# Fitting a nanobody to a prolyl isomerase

How can one binder satisfy both charged side chains and the nonpolar surface beside them? This site on a eukaryotic peptidyl-prolyl cis-trans isomerase mixes arginine, lysines and acidic residues with aromatic rings. Covering a ring releases water favorably, while covering a charge is costly unless a new partner replaces that water.

Target sequence: MSVTLHTTRGDIKLEIFCESVPKTAENFLALCASDYYNGSPFHRMIPGFMVQTGSPASDPKSKTSASIYDTPNQLFEDEIRPALRHNARGIVSMANKGAHSNGSQFFITFAPAPHLDGKNTVFGKVLEGTEVLDELEKLEVDKKSRPKERVEIKDVTMHANPLAE

Starting nanobody: QVQLQESGGGLVQAGGSLRLSCAVSGSVFGINSADWYRQAPGKQRELVASLYSDGRTDYADSVKGRFTITRDNAKNTVYLQMNSLKPEDTAVYYCHAYVSGLDRPDEDLEYWGQGTQVTVSS

This is the structural model for those sequences.
Amino acid sequence: MSVTLHTTRGDIKLEIFCESVPKTAENFLALCASDYYNGSPFHRMIPGFMVQTGSPASDPKSKTSASIYDTPNQLFEDEIRPALRHNARGIVSMANKGAHSNGSQFFITFAPAPHLDGKNTVFGKVLEGTEVLDELEKLEVDKKSRPKERVEIKDVTMHANPLAE
Amino acid sequence: QVQLQESGGGLVQAGGSLRLSCAVSGSVFGINSADWYRQAPGKQRELVASLYSDGRTDYADSVKGRFTITRDNAKNTVYLQMNSLKPEDTAVYYCHAYVSGLDRPDEDLEYWGQGTQVTVSS
């Protein structure tokens, strides 16, 4: 399964690892299908590390991270797979608030981040749009790594085949 | 659980050099920014140098051209290279950073080290 994030800086196409991490993939794809990510900003960016997004546009402070699941605080368990690691640029992984606190927020790596292996659920990778990652990595940020210029996911296209356009 | 530990302070002759280190330890998700402050006896703590995650730096006018802040991301360590030291640079130097911990990666918490003494003799 693949999706395309149509951002204000261009398109990023992601492969979603539905078989390896089925609960995480179900949550992410359902949020895409419900337009939850439309208008979601890239609200934390650290060059050489990662860029984070996935808080809903209705929260201007970018603090909301909630899943589709009917659980306390709408958070769900980690799906750690030894074969899925933060070992490259373009790894897609769940942001959290500690163990077993996945909601809607996720990040894309700019470089290997092995200190996150076993901590954050890897659920996808970038297939296309590495030039958009380069643009995101150039953003000026404040001392808390908040981009000074708003860049957001405009909408999401879902594909049944990773090679589909 | 995130901790900042300074090292590299000491006694040095005027005109000399020191390199301060600030090791960020514990369960670190990411370092958002880092700063060096200093405080001389009886004076207010003052900002000396800042390093943003995007690589930008700022310096106090009194140290521009003499001090350089850098970091080594692989070691989670921030450095202050201090050249052409003057007696007026004598102070306790404090590392300060906004850090996200692995157990609270959505929070950008403020951390301080305990300080390291720099003494510049004439």
């Amino acid at each position: 399964m693949s999706v395309t994030l149509h951002t204000t800086r261009g398109d990023i196409k992601l492969e979603i690892f539905c078989e390896s991490v089925p609960k995480t993939a179900e949550n992410f794809l359902a949020l895409c299908a419900s337009d939850y990510y439309n208008g979601s900003p890239f609200h934390r960016m650290i060059p050489g590390f990662m860029v984070q997004t996935g808080s809903p546009a209705s929260d201007p402070k970018s603090k909301t991270s909630a899943s589709i699941y009917d659980t306390p605080n709408q958070l769900f368990e980690d799906e750690i797979r030894p074969a899925l690691r933060h070992n490259a640029r373009g790894i897609v992984s769940m942001a959290n608030k500690g163990a077993h606190s996945n909601g809607s927020q996720f990040f894309i790596t700019f470089a290997p981040a092995p200190h996150l292996d076993g901590k954050n659920t890897v659920f996808g990778k970038v297939l296309e749009g590495t030039e958009v990652l380069d643009e995101l990595e150039k953003l000026e940020v404040d001392k808390k790594s908040r981009p000074k210029e708003r860049v957001e996911i405009k909408d999401v296209t879902m594909h049944a085949n990773p090679l589909a356009e | 659980q995130v901790q900042l530990q300074e090292s590299g302070g000491g006694l040095v002759q005027a005109g000399g050099s020191l390199r301060l280190s600030c090791a960020v330890s514990g369960s670190v998700f990411g370092i958002n920014s880092a700063d060096w402050y200093r405080q001389a006896p009886g004076k207010q703590r003052e900002l000396v140098a800042s390093l943003y995650s995007d690589g930008r730096t700022d310096y106090a006018d009194s140290v521009k051209g003499r001090f350089t802040i850098t970091r080594d991301n692989a070691k989670n360590t921030v450095y202050l290279q201090m050249n052409s030291l003057k007696p007026e640079d004598t102070a306790v130097y404090y590392c300060h950073a906004y850090v996200s911990g692995l157990d609270r990666p959505d929070e950008d918490l403020e951390y301080w080290g305990q300080g390291t003494q720099v003494t510049v003799s004439s």

Numbering is sequential along each chain, not by an antibody scheme. Every structure and effect here comes from a prediction model, not from measurement.

At the start, the binder's CDR2 loop lies along target E140 to S145, while CDR1 and CDR3 reach both that stretch and the surface around target R44. Each step mutates the parent, meaning the best design so far, and only improvements are carried forward.

## The lysine-rich stretch and its neighbors

Step 1. Our model estimates that R56→K with Y98→R diminishes binding. Binder R56 forms a salt bridge with target E140 and a hydrogen bond to the V141 backbone, whereas lysine only grazes E140. Binder R98 still lies against target K143 and K144, but brings like charge to them. Either mutation could be responsible.

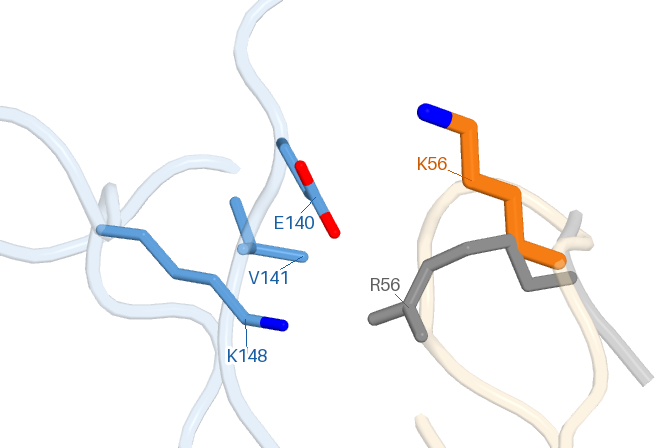
R56→K near target E140, V141 and K148, with the old side chain in gray, the new in orange and target residues in blue. Throughout, dashed lines are the polar contacts of just the one model drawn; the text follows the consensus of the predictions, so the two can differ.

Step 2. Introducing F29→G, S33→N and D106→N greatly lowers predicted affinity. In the parent, F29 rests against target R44, F49 and L116, S33 bonds to the target K143 backbone, and D106 touches target K97. The mutant cannot be placed reliably, so the missing ring at 29 is only one possible cause.

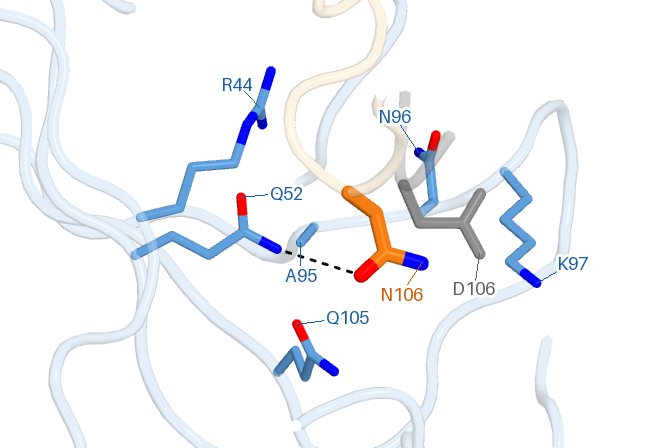
D106→N among target R44, Q52, N96 and K97.

Step 3. Scoring places S53→A above the parent in predicted binding, and it is carried forward. Serine's hydrogen bond to target S145 gives way to light contact with P47, V141 and S145. Elsewhere, binder D54 gains contact with target E140, and binder L102 with target H115 and the K119 backbone. Removing the hydroxyl may let the loops settle better.

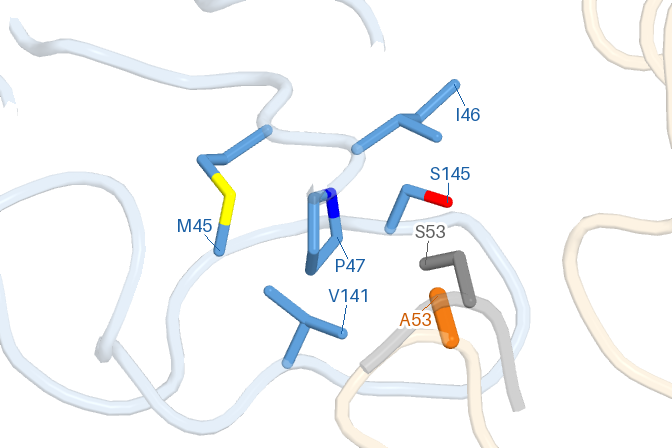
S53→A beside target P47, V141 and S145.

Step 4. The model estimates that Y52→K weakens binding. The tyrosine lies against target D142 and K143, but lysine finds no lasting partner. The binder shifts, and its S33 loses hold of K143. A ring probably suits the hydrocarbon stem of this target lysine better than another positive charge does.

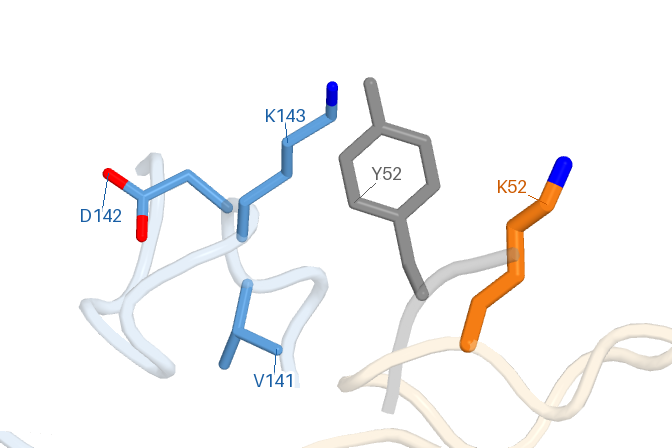
Y52→K beside target V141, D142 and K143.

## CDR1, CDR3 and the surface around target R44

Step 5. Introducing A53→S, R104→N and D106→P sharply lowers predicted affinity. Binder S53 regains its bond to target S145, undoing step 3, and binder D54 loses contact with target E140. In CDR3, N104 gives up target G98, and P106 lacks aspartate's hydrogen bond to the target N96 backbone. The reversion probably contributes, though its share is unknown.

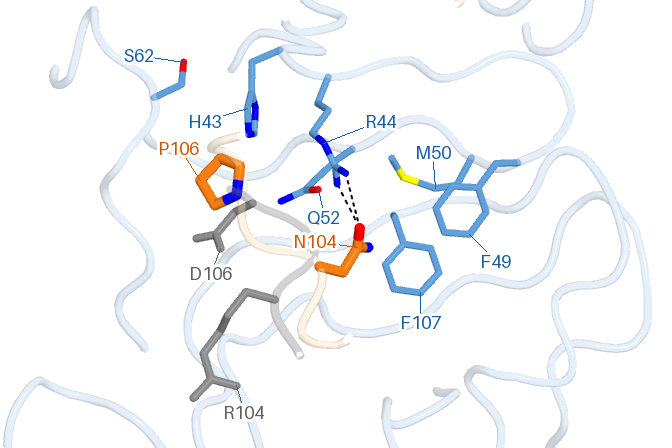
D106→P and R104→N near target R44, F49 and Q52, with the old binder laid onto the new pose.

Step 6. N32→G scores below the parent in modelled binding. The parent's asparagine rests against target I46, while glycine only brushes target S145. The pose moves, and binder L102 leaves target H115. Lost packing or a more flexible CDR1 could explain the decline.

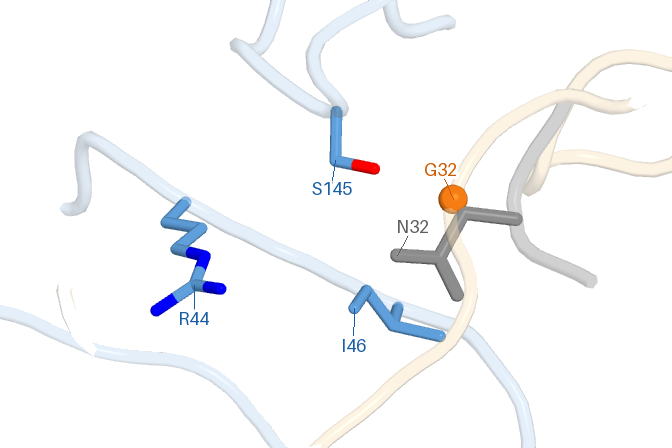
N32→G near target R44, I46 and S145.

Step 7. Our model estimates that S33→M, L102→I and R104→D together greatly diminish binding. Methionine loses serine's hydrogen bond to the target K143 backbone. The binder shifts, with I102 contacting target G98 and K119 but not H115, and D104 only skimming target K97. The contacts gained in this new pose apparently fail to repay those lost.

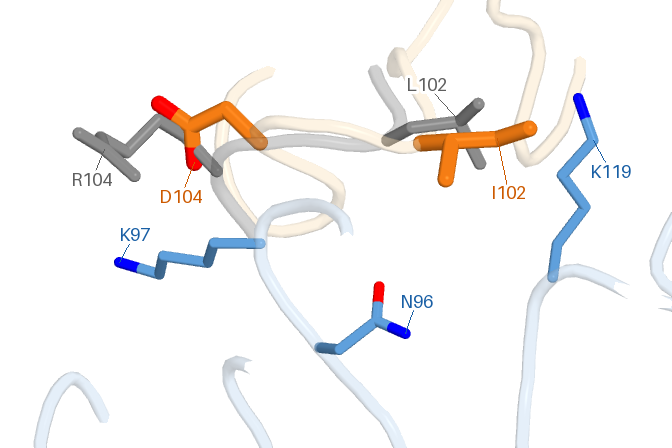
L102→I and R104→D near target N96, K97 and K119, with the old binder superimposed on the new pose.

Step 8. Introducing R56→L, Y98→R and S100→P causes a large drop in predicted affinity. No dependable pose emerges, so only the old contacts can guide us. Leucine cannot reproduce the salt bridge to target E140, arginine would again face target K143 and K144, and proline may constrain CDR3.

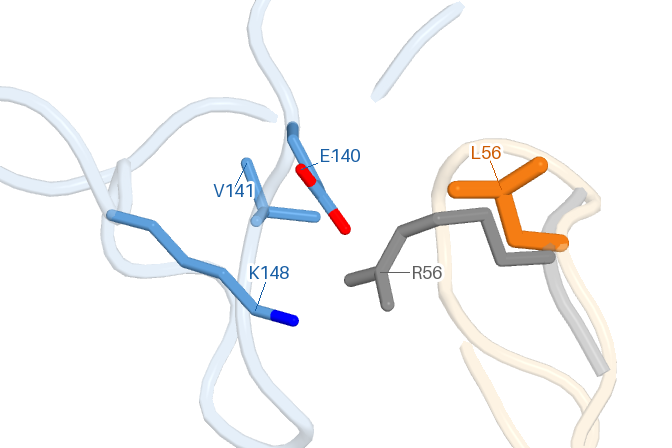
R56→L beside target E140, V141 and K148.

Step 9. Scoring puts S100→T with D106→P below the parent in predicted binding. Threonine turns faint contacts into a hydrogen bond with target R44 and packing against F49. Proline again loses the bond to the target N96 backbone, making it the likelier cause, although it is not tested alone.

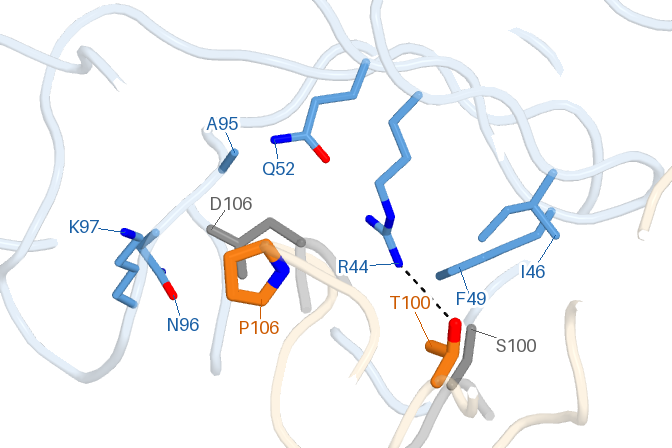
D106→P and S100→T near target R44, F49, Q52 and N96.

Step 10. The model estimates much weaker binding for Y98→V with L102→V. Binder Y98 spans target K143 and K144, but valine hardly reaches K143. Binder V102 keeps target H115 and loses the backbone hydrogen bond to K119. Both side chains are shorter, so lost reach is a plausible explanation.

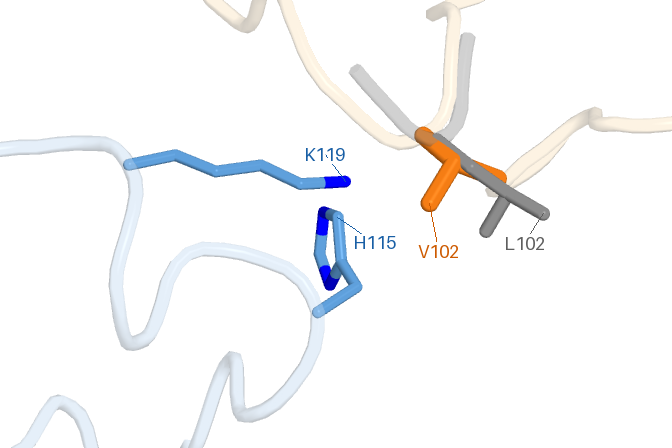
L102→V beside target H115 and K119.

Step 11. Introducing D35→L and D106→M raises predicted affinity, and both join A53 in the parent. Leucine keeps contact with target K143 without the salt bridge. Methionine trades the bond to target N96 for packing against F49, A95 and F107, while its backbone bonds to target R44. Filling this nonpolar pocket is an attractive explanation, but the gain belongs to the pair.

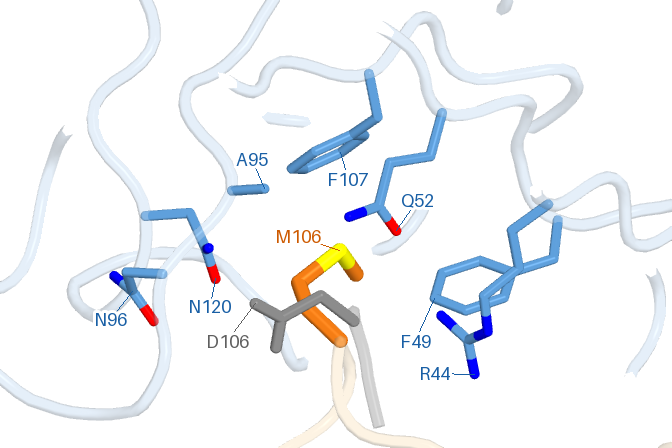
D106→M among target R44, F49, A95 and F107.

Step 12. A53→I, Y98→Q and D108→Y score far below the parent in predicted binding. The model finds no reliable arrangement. Judging from the parent, isoleucine may crowd the space near target P47 and V141, glutamine removes the ring beside target K143 and K144, and tyrosine cannot keep the salt bridge to target R44.

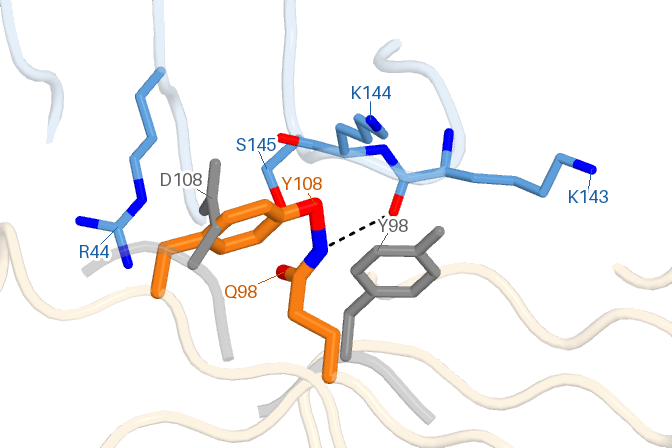
D108→Y and Y98→Q near target R44, K143 and K144.

## The aromatic surface and its polar rim

Step 13. Our model estimates that G101→R leaves binding about the same, so the parent stays. Neither residue makes a persistent target contact, which probably explains why so large a chemical change is tolerated.

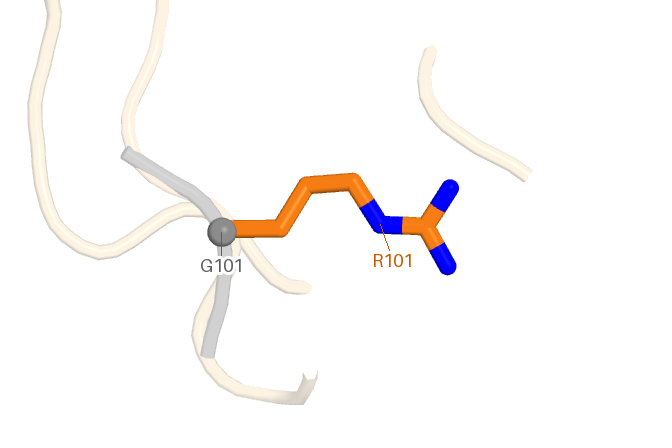
G101→R, with no target residue close enough to draw.

Step 14. Introducing F29→L, Y52→L and S100→L greatly lowers expected affinity. Binder L29 keeps target H115 but loses F49, which binder L100 now touches. Binder L52 retains target D142 and K143. Leucine may cover these surfaces less well than rings do, but the contacts do not explain so large a loss.

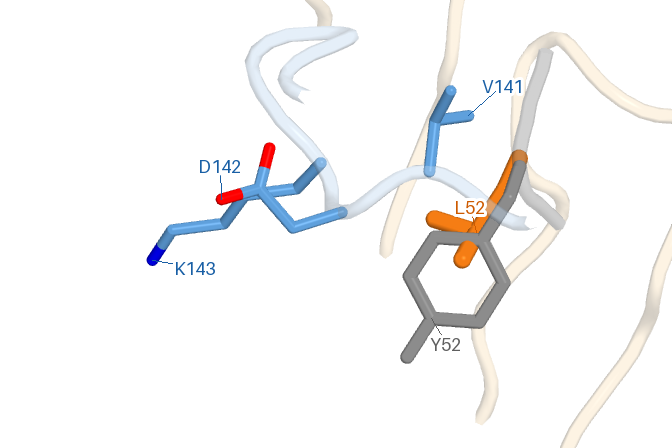
Y52→L beside target V141, D142 and K143.

Step 15. Scoring leaves N32→D with S100→T about level with the parent in predicted binding, and neither is kept. Aspartate retains target I46 and adds a salt bridge to R44, which threonine also hydrogen-bonds. Meanwhile binder F29 loses target F49, perhaps offsetting these gains.

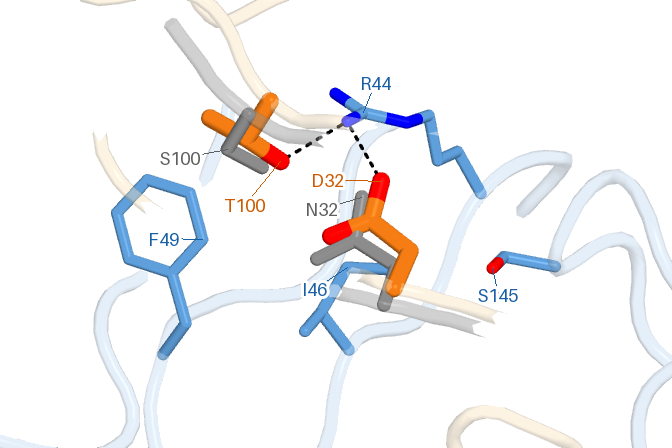
N32→D and S100→T near target R44, I46 and F49.

Step 16. The model estimates that F29→T with M106→Y diminishes binding. Threonine keeps target H115 but loses F49. Tyrosine leaves target F49 and F107 for more polar surroundings, with hydrogen bonds to Q52, K63 and Q105. Such bonds must compete with water and may not replace the nonpolar packing lost at both positions.

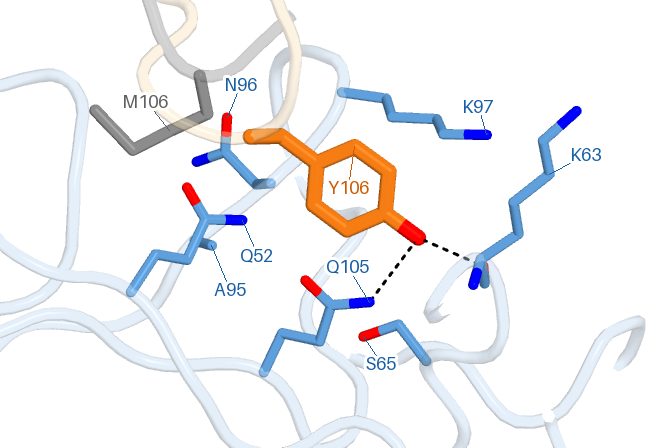
M106→Y among target Q52, K63, A95 and Q105.

Step 17. Introducing N32→D, G101→R and D108→N raises predicted affinity, and all three are kept. The salt bridge to target R44 passes from binder position 108 to D32, and binder S100 gains a hydrogen bond to the same arginine. Binder N108 lies against target K144 and bonds to its backbone, while R101 still has no steady partner. Steps 13 and 15 suggest that D108→N matters, perhaps in concert with D32, but no variant isolates it.

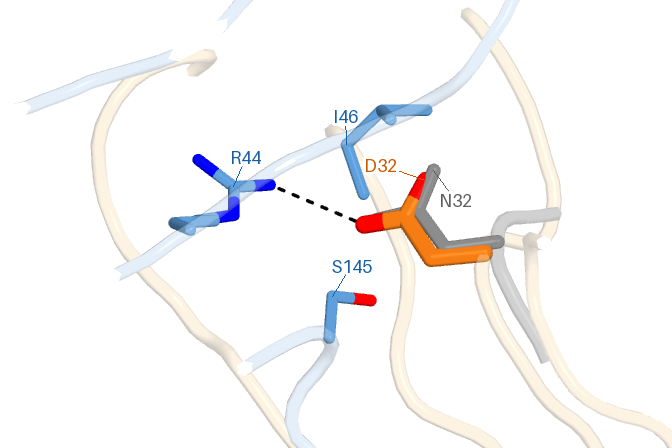
N32→D beside target R44, I46 and S145.

## The whole interface

The design from step 17 is the best overall, with predicted binding far better than at the start. It carries N32→D, D35→L, S53→A, G101→R, D106→M and D108→N.

Final nanobody: QVQLQESGGGLVQAGGSLRLSCAVSGSVFGIDSALWYRQAPGKQRELVASLYADGRTDYADSVKGRFTITRDNAKNTVYLQMNSLKPEDTAVYYCHAYVSRLDRPMENLEYWGQGTQVTVSS

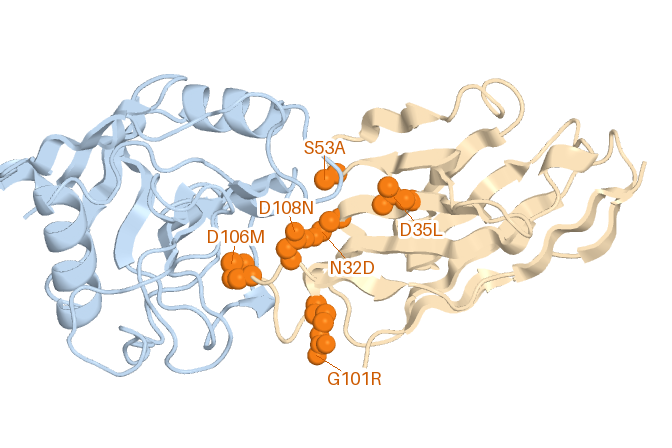
The final complex, with the target in pale blue, the binder in pale orange and side chains that differ from the start as orange spheres.

On the target's nonpolar surface, the predictions favor hydrophobic cover. Binder M106 reaches target F49, A95, F107 and L116, binder F29 lies against F49 and H115, and binder L102 also meets H115. For target R44, they favor an aspartate at binder position 32, supported by a hydroxyl at 100 and the backbone of 105 and 106, with a neutral amide at 108 facing target K144.

Along the lysine-rich stretch, the predictions favor packing and hydrogen bonds to the target backbone. Binder Y52, Y98 and L35 surround target K143, and a small serine at 33 bonds to its backbone. Binder D54 and R56 hold target E140 and V141. Alanine at binder position 53 is the only gain shown by a single mutation.

The clearest changes to avoid in the binder are lysine at 52 and glycine at 32, each unfavorable alone. Combined mutations also argue, less directly, against removing the rings at 29 and 98, replacing R56, or putting proline at 106.